Researcher: A phenylalanine on one of the target's strands stands out in this site, with several binder residues gathered around its ring. The target is UPF0102 protein SAMN05444285_12210 from Bacteroidota, possibly just one domain of it, and the binder is a nanobody, numbered sequentially along its chain.

The target sequence is MVSTRELGDIAEGLAQDYLRKLGYEIKATNWYHGHLELDIVAQDGNELVIVEVKARSGLRYEHPSEAVTNSKIKRIVEAADAYIIEHESELDTRFDVITVIFFQQGHELEHFKDAFYPTM

The starting binder is QVQLVETGGGSVQAGDSLTLSCAASERIENALVLGWYRQVPGKEREPVAALSWALGLTNYADSVEGRFTISRDNAKNTMYLRMSSLKPEDTAVYYCAAERDNWFDDPKVYWGQGTQVTVSS

Modeller: Every structure here, and every gain, loss or tie in binding, is computed rather than measured. Each round is compared with the baseline, the best design so far.

Researcher: The binder first gets valine in place of Leu51, lysine in place of Ser52 and phenylalanine in place of Trp103. Leu51 grazes that ring, the target's Phe103, while Ser52 rests on it and hydrogen-bonds to the target's Glu108. Trp103 lies against the target's Thr99 and Phe112, with a backbone hydrogen bond to its Val68. Does this strengthen or weaken the complex?

Modeller: Weakens it, by prediction, so the baseline stays. Lys52 forms a salt bridge with the target's Glu108, but the binder's new Phe103 shifts toward the target's Lys54 and Val97 and loses the backbone bond. That loss may contribute, though no replacement is isolated.

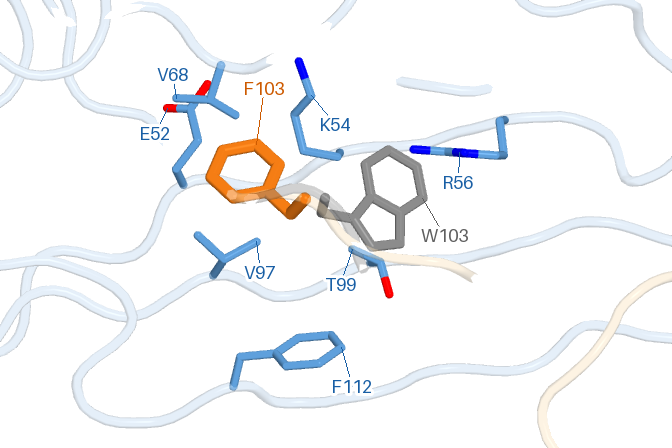
Phenylalanine in place of binder Trp103, with the old side chain gray, the new one orange, and target residues including Val68, Thr99 and Phe112 blue. Throughout, dashed lines are the polar contacts of just the one model drawn; only those that persist from model to model count as bonds in the text.

Researcher: Suppose the baseline acquires tyrosine in place of Val33, aspartate in place of Ser52 and tyrosine in place of Trp103. Val33 touches the target's Ile101. Which way would binding move?

Modeller: Sharply downward, the prediction says, and no reliable arrangement emerges. Aspartate might repel the target's Glu108, but either tyrosine could also be responsible.

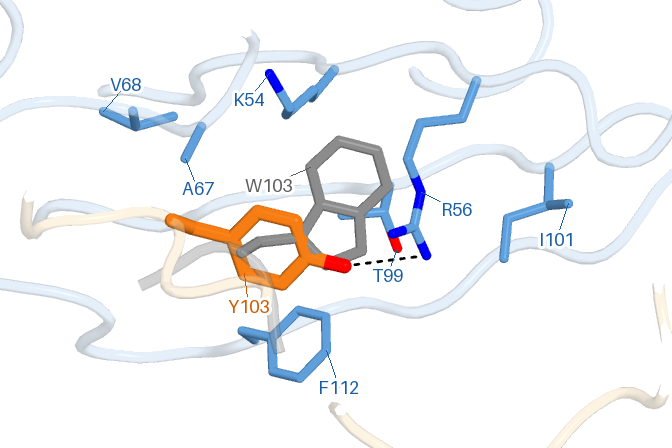
Tyrosine in place of binder Trp103, near target Val68, Thr99 and Phe112.

Researcher: Take alanine in place of Ser52, serine in place of Thr58 and serine in place of Glu99. Thr58 hydrogen-bonds to the target's Gln104 and Gln105, and Glu99 forms a salt bridge with its Arg56. Would these make the binder better?

Modeller: Probably not; it looks worse, and its placement is uncertain. Giving up both the Ser52 hydroxyl and the Glu99 charge is a plausible cause.

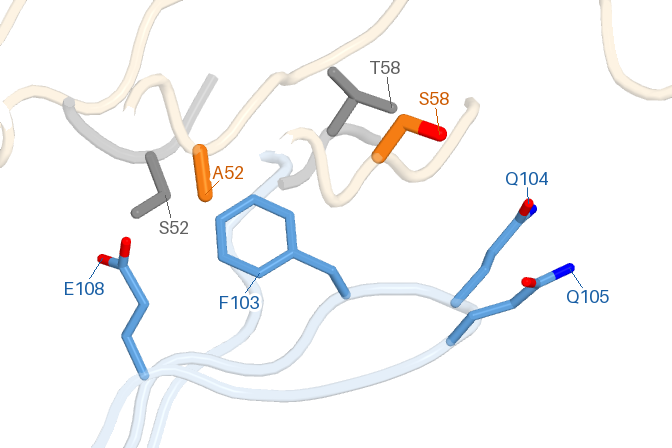
Serine in place of binder Thr58 and alanine in place of Ser52, near target Gln104, Gln105 and Glu108.

Researcher: Is isoleucine in place of Ser52, alone, bad news for binding?

Modeller: Yes, very bad news in the prediction, with no dependable complex. Isoleucine cannot hydrogen-bond to the target's Glu108, and its branched bulk may crowd the target's Phe103.

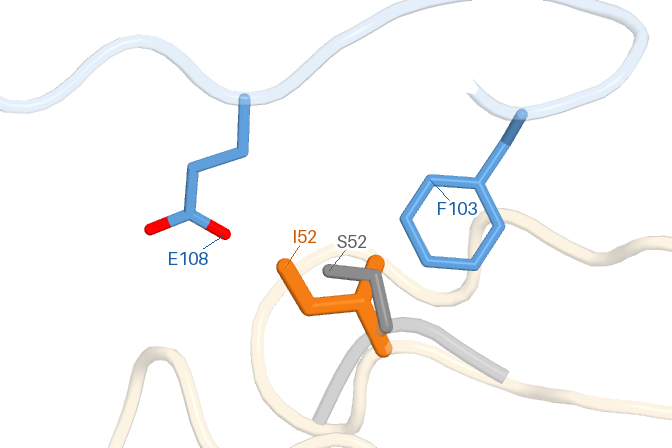
Isoleucine in place of binder Ser52, beside target Phe103 and Glu108.

Researcher: Next come isoleucine in place of Leu32, tryptophan in place of Leu51 and serine in place of Asn59. Leu32 meets the target's Ile101, and Asn59 its Leu59 and Phe103. Does affinity improve?

Modeller: No, predicted affinity drops steeply, and the binder finds no convincing position. Tryptophan may be too large, or serine may cover too little, but the effects cannot be separated.

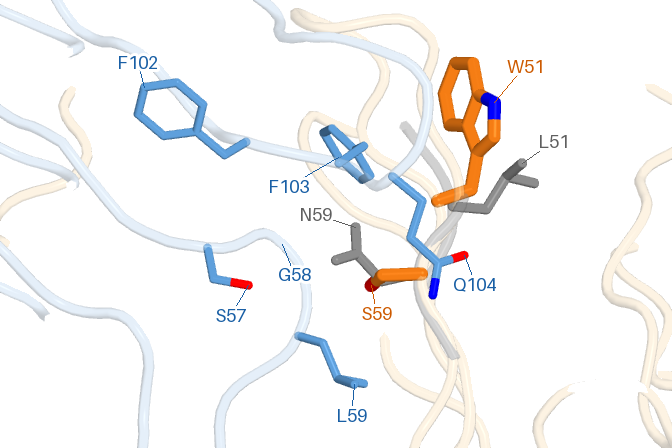
Serine in place of binder Asn59 and tryptophan in place of Leu51, laid onto the earlier pose near target Leu59 and Phe103.

Researcher: The binder's Leu57 lies along the target's Phe103, Gln105, Gly106 and His107. Does isoleucine in place of Leu57 strengthen or weaken the complex?

Modeller: The model has it greatly weakened, without a trustworthy pose. The two residues are isomers, so shape probably matters: branching next to the backbone may disturb the fit of this CDR2 loop.

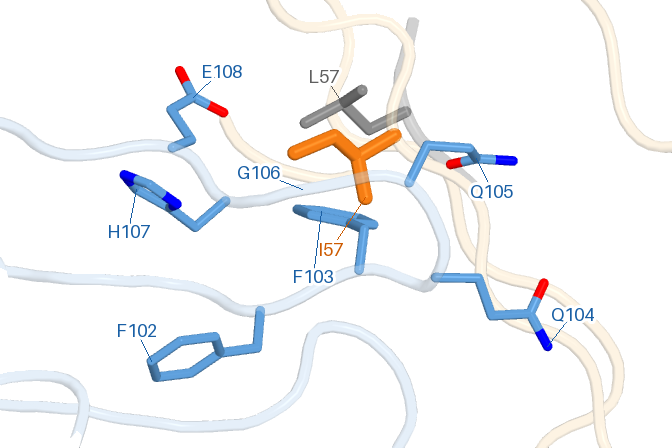
Isoleucine in place of binder Leu57, laid onto the earlier pose along target Phe103, Gln105, Gly106 and His107.

Researcher: With valine in place of Asn59, which touches the target's Leu59 and Phe103, where would binding go?

Modeller: Upward, as modelled, and this becomes the baseline. Valine keeps both contacts and adds the target's Gly58 and Gln104, while the binder's Trp103 reaches the target's Ile101. A compact hydrocarbon likely suits the space between a leucine and a phenylalanine better than a polar amide does.

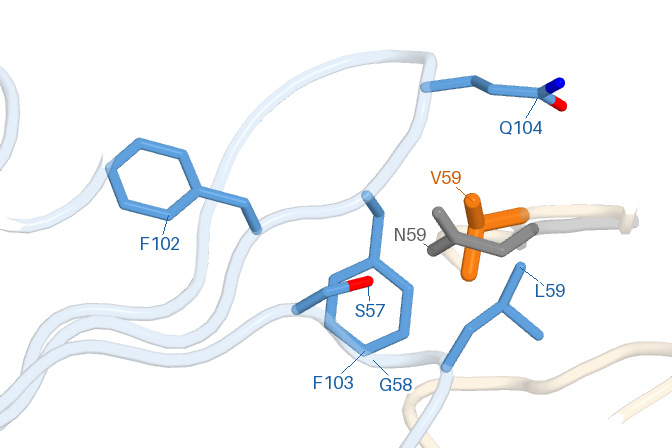
Valine in place of binder Asn59, among target Gly58, Leu59, Phe103 and Gln104.

Researcher: Now consider phenylalanine in place of Ser52, methionine in place of Phe104 and lysine in place of Pro107. In CDR3, Phe104 contacts the target's Val97, Phe112 and Ala115, and Pro107 its Arg60 and Ser65. Would the binder be better?

Modeller: Probably not; it looks far worse, with no settled binding mode. Bulk at binder position 52 is a suspect again, as is a positive lysine near the target's Arg60.

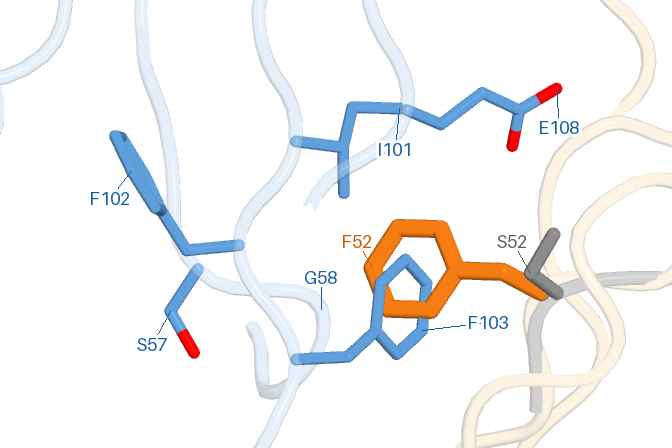
Phenylalanine in place of binder Ser52, laid onto the earlier pose near target Ile101, Phe103 and Glu108.

Researcher: Is leucine in place of Ser52, the hydrogen-bond partner of the target's Glu108, bad news?

Modeller: Yes, a large loss is expected, and the pose is unresolved. Leucine fares like isoleucine, which suggests that size and the missing hydroxyl matter more than where the side chain branches.

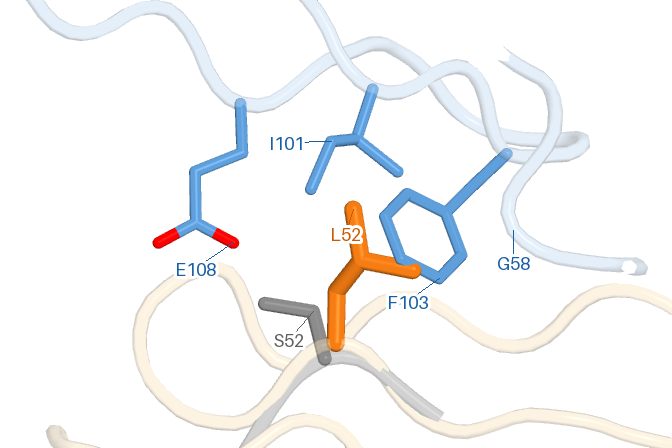
Leucine in place of binder Ser52, laid onto the earlier pose beside target Phe103 and Glu108.

Researcher: Glu29, in the binder's CDR1, has no lasting contact with the target. Does aspartate in place of Glu29 improve affinity?

Modeller: No, computed affinity is about steady, and the baseline keeps glutamate. Aspartate also stays clear of the target, which probably explains the tie, although the binder's Pro107 loses touch with the target's Arg60.

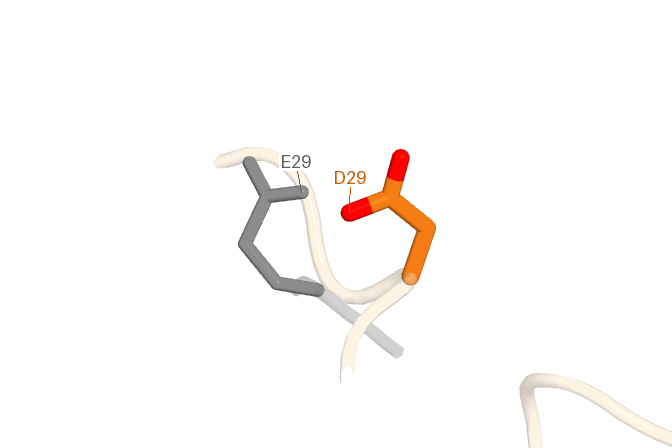
Aspartate in place of binder Glu29, with no target residue close enough to draw.

Researcher: What about aspartate in place of Leu55, tryptophan in place of Asp101 and alanine in place of Phe104? Leu55 leans on the target's Glu108, Asp101 forms salt bridges with its Arg56 and Arg60, and Phe104 meets its Val97, Phe112 and Ala115. Is the complex stronger or weaker?

Modeller: Stronger, by prediction, and all three enter the baseline. Trp101 spreads across the target's Lys54, Ala55, Arg56, Glu66, Thr99 and Ile101. Ala104 only brushes the target, and Asp55 sits near the like charge of the target's Glu108. The broad indole ring may outweigh the lost salt bridges, but it cannot be credited separately.

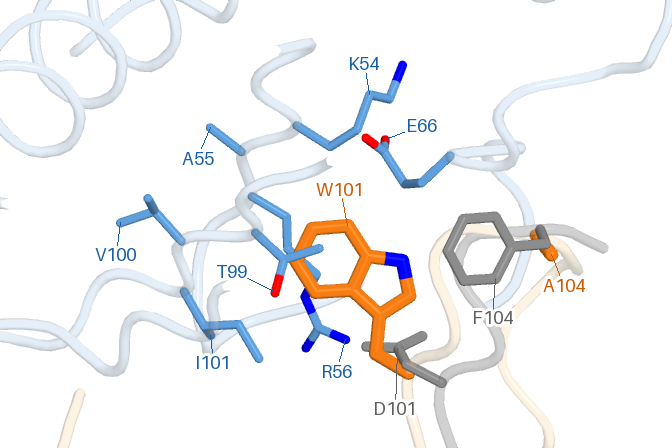
Tryptophan in place of binder Asp101 and alanine in place of Phe104, with target Lys54, Arg56, Glu66, Thr99 and Ile101.

Researcher: Suppose this baseline acquires isoleucine in place of Val33, leucine in place of Asp55 and isoleucine in place of Leu57. Val33 now touches the target's Phe103, Asp55 neighbours its Glu108, and Leu57 meets both of those and its His107. Which way would binding move?

Modeller: Far downward, most likely, and no credible complex forms in the model. Ile57 was damaging alone, so it could mask any benefit from removing the like charge.

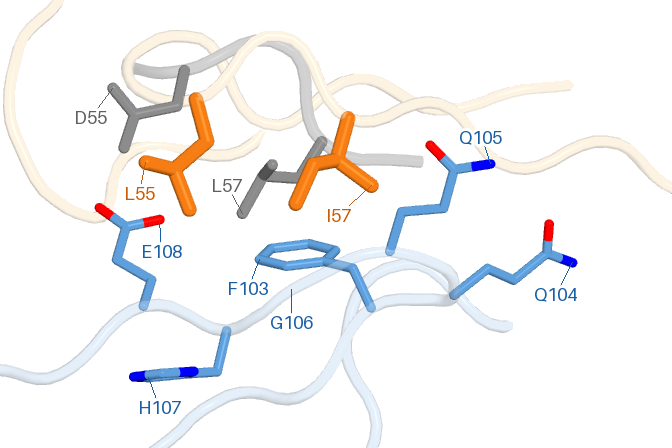
Isoleucine in place of binder Leu57 and leucine in place of Asp55, near target Phe103, His107 and Glu108.

Researcher: Would tyrosine in place of Leu51, phenylalanine in place of Leu57 and histidine in place of Trp101 make it better? Leu51 still only skims the target's Phe103, while the other two hold the contacts just described.

Modeller: Probably not; it looks much worse, and the docking is doubtful. Histidine offers less surface than tryptophan, and the new CDR2 rings may not fit. Any of them could be the cause.

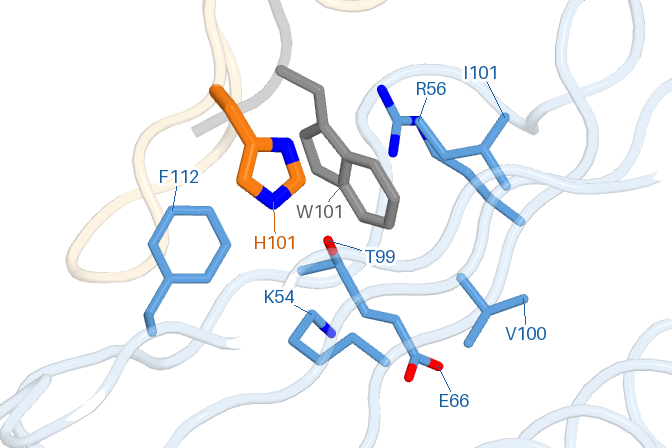
Histidine in place of binder Trp101, near target Lys54, Arg56, Thr99 and Ile101.

Researcher: Take methionine in place of Val33, arginine in place of Leu57 and phenylalanine in place of Trp103. The first two positions flank the target's Phe103. Trp103 now contacts the target's Val68, Val97, Phe112, Ala115 and Phe116. Is that bad news?

Modeller: Yes, predicted binding falls a long way. Met33 adds the target's Gly58 and Ile101, and Arg57 hydrogen-bonds to the backbone of its Gln105 and His107. However, the binder's Thr58 loses its bonds to the target's Gln105, and the smaller ring at binder position 103 keeps its backbone bond but no longer covers the target's Val68 and Phe116. The new contacts apparently do not compensate.

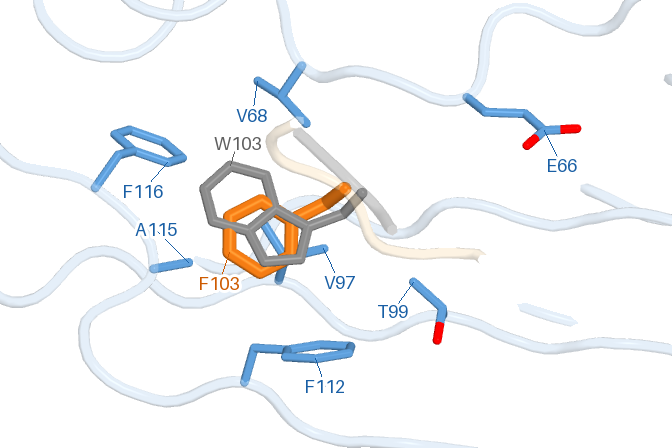
Phenylalanine in place of binder Trp103, among target Val68, Val97, Phe112, Ala115 and Phe116.

Researcher: The baseline's Thr58 pairs backbone to backbone with the target's Gln104 and also bonds to its Gln105. Does glutamate in place of Thr58 improve affinity?

Modeller: No, modelled affinity drops heavily, leaving the pose in doubt. A long, charged side chain probably cannot reproduce threonine's short-range hydrogen bonding.

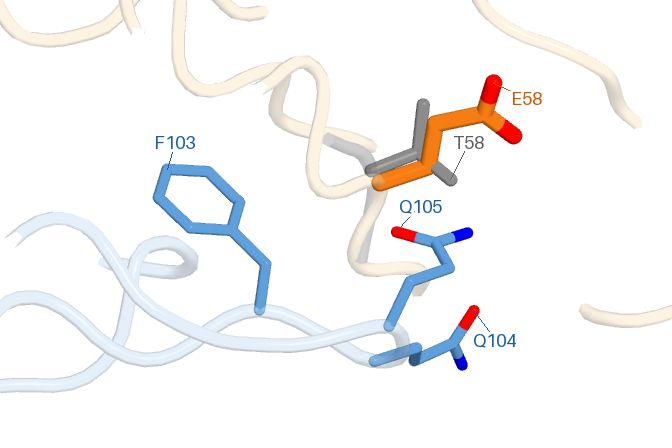
Glutamate in place of binder Thr58, laid onto the earlier pose beside target Gln104 and Gln105.

Researcher: Ser52 currently touches the target's Phe103 and Glu108 and hydrogen-bonds to the latter. Does alanine in place of Ser52, by itself, strengthen or weaken the complex?

Modeller: Weakens it in the prediction. Alanine still touches both residues, but the hydrogen bond is gone. The hydroxyl therefore seems to contribute in its own right, and the larger losses with leucine and isoleucine probably reflect added crowding.

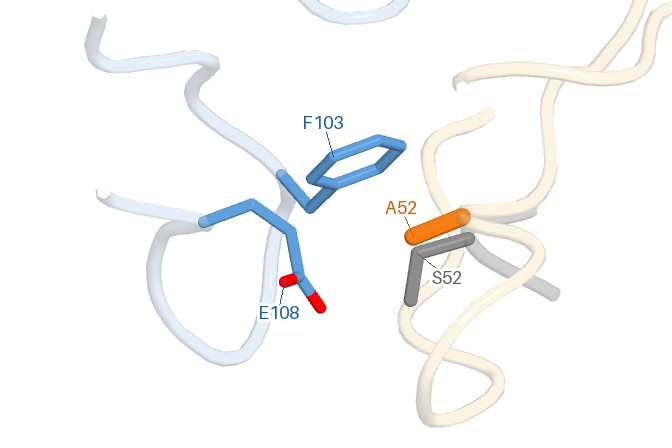
Alanine in place of binder Ser52, beside target Phe103 and Glu108.

Researcher: With only serine in place of Thr58, the partner of the target's Gln104 and Gln105, where would binding go?

Modeller: Probably nowhere; the prediction stays flat, and the baseline keeps threonine. Serine preserves the hydrogen bonds, so the methyl group appears dispensable. This also suggests that the earlier loss involving Ser58 came from its companion replacements.

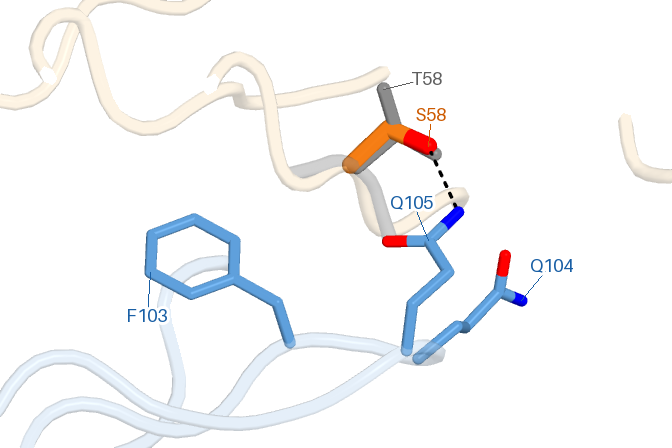
Serine in place of binder Thr58, beside target Gln104 and Gln105.

Researcher: Consider tyrosine in place of Ser52, tyrosine in place of Leu57 and threonine in place of Val59. All three old residues touch the target's Phe103. Would the binder be better?

Modeller: Probably not; it looks far worse, with no clear placement. Two large rings may overfill the space, and threonine adds polarity beside the target's Leu59, though the shares are unknown.

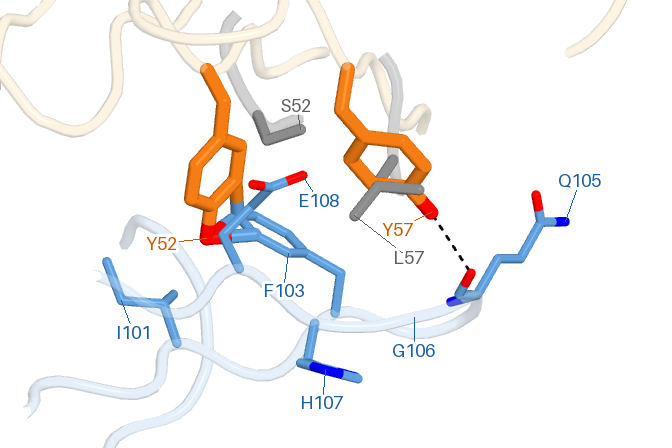
Tyrosine in place of both binder Ser52 and Leu57, near target Phe103, His107 and Glu108.

Researcher: Which design comes out best, and what does this target want?

Modeller: The best carries Asp55, Val59, Trp101 and Ala104. It is predicted to bind far better than the start, with moderate confidence in its interface.

Its sequence is QVQLVETGGGSVQAGDSLTLSCAASERIENALVLGWYRQVPGKEREPVAALSWADGLTVYADSVEGRFTISRDNAKNTMYLRMSSLKPEDTAVYYCAAERWNWADDPKVYWGQGTQVTVSS

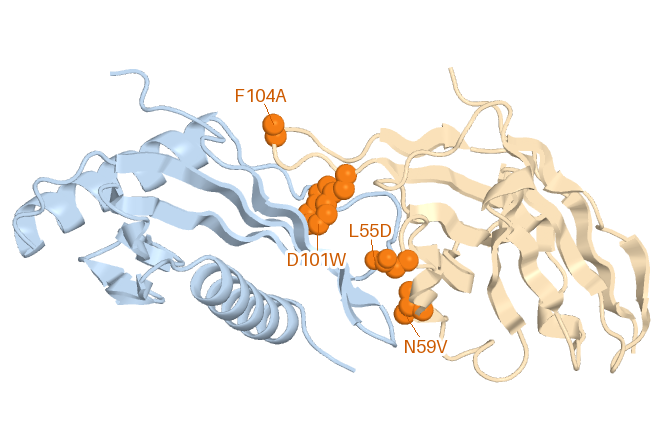
The whole final complex, with the target pale blue, the binder pale orange and side chains that differ from the start as orange spheres.

Modeller: The predictions favor a close CDR2 fit around the target's Phe103. That means a small hydroxyl at binder position 52 for the target's Glu108, leucine at 57, threonine or serine at 58 for the target's Gln104 and Gln105, and a compact hydrophobic valine at 59.

In CDR3, they favor Trp101 across the target's Lys54, Arg56 and Ile101, Trp103 against its Val68 and Phe112, and Glu99 paired with its Arg56 and Arg60, although none of these was varied alone. They argue against bulk or loss of the hydroxyl at binder position 52, isoleucine at 57 and glutamate at 58.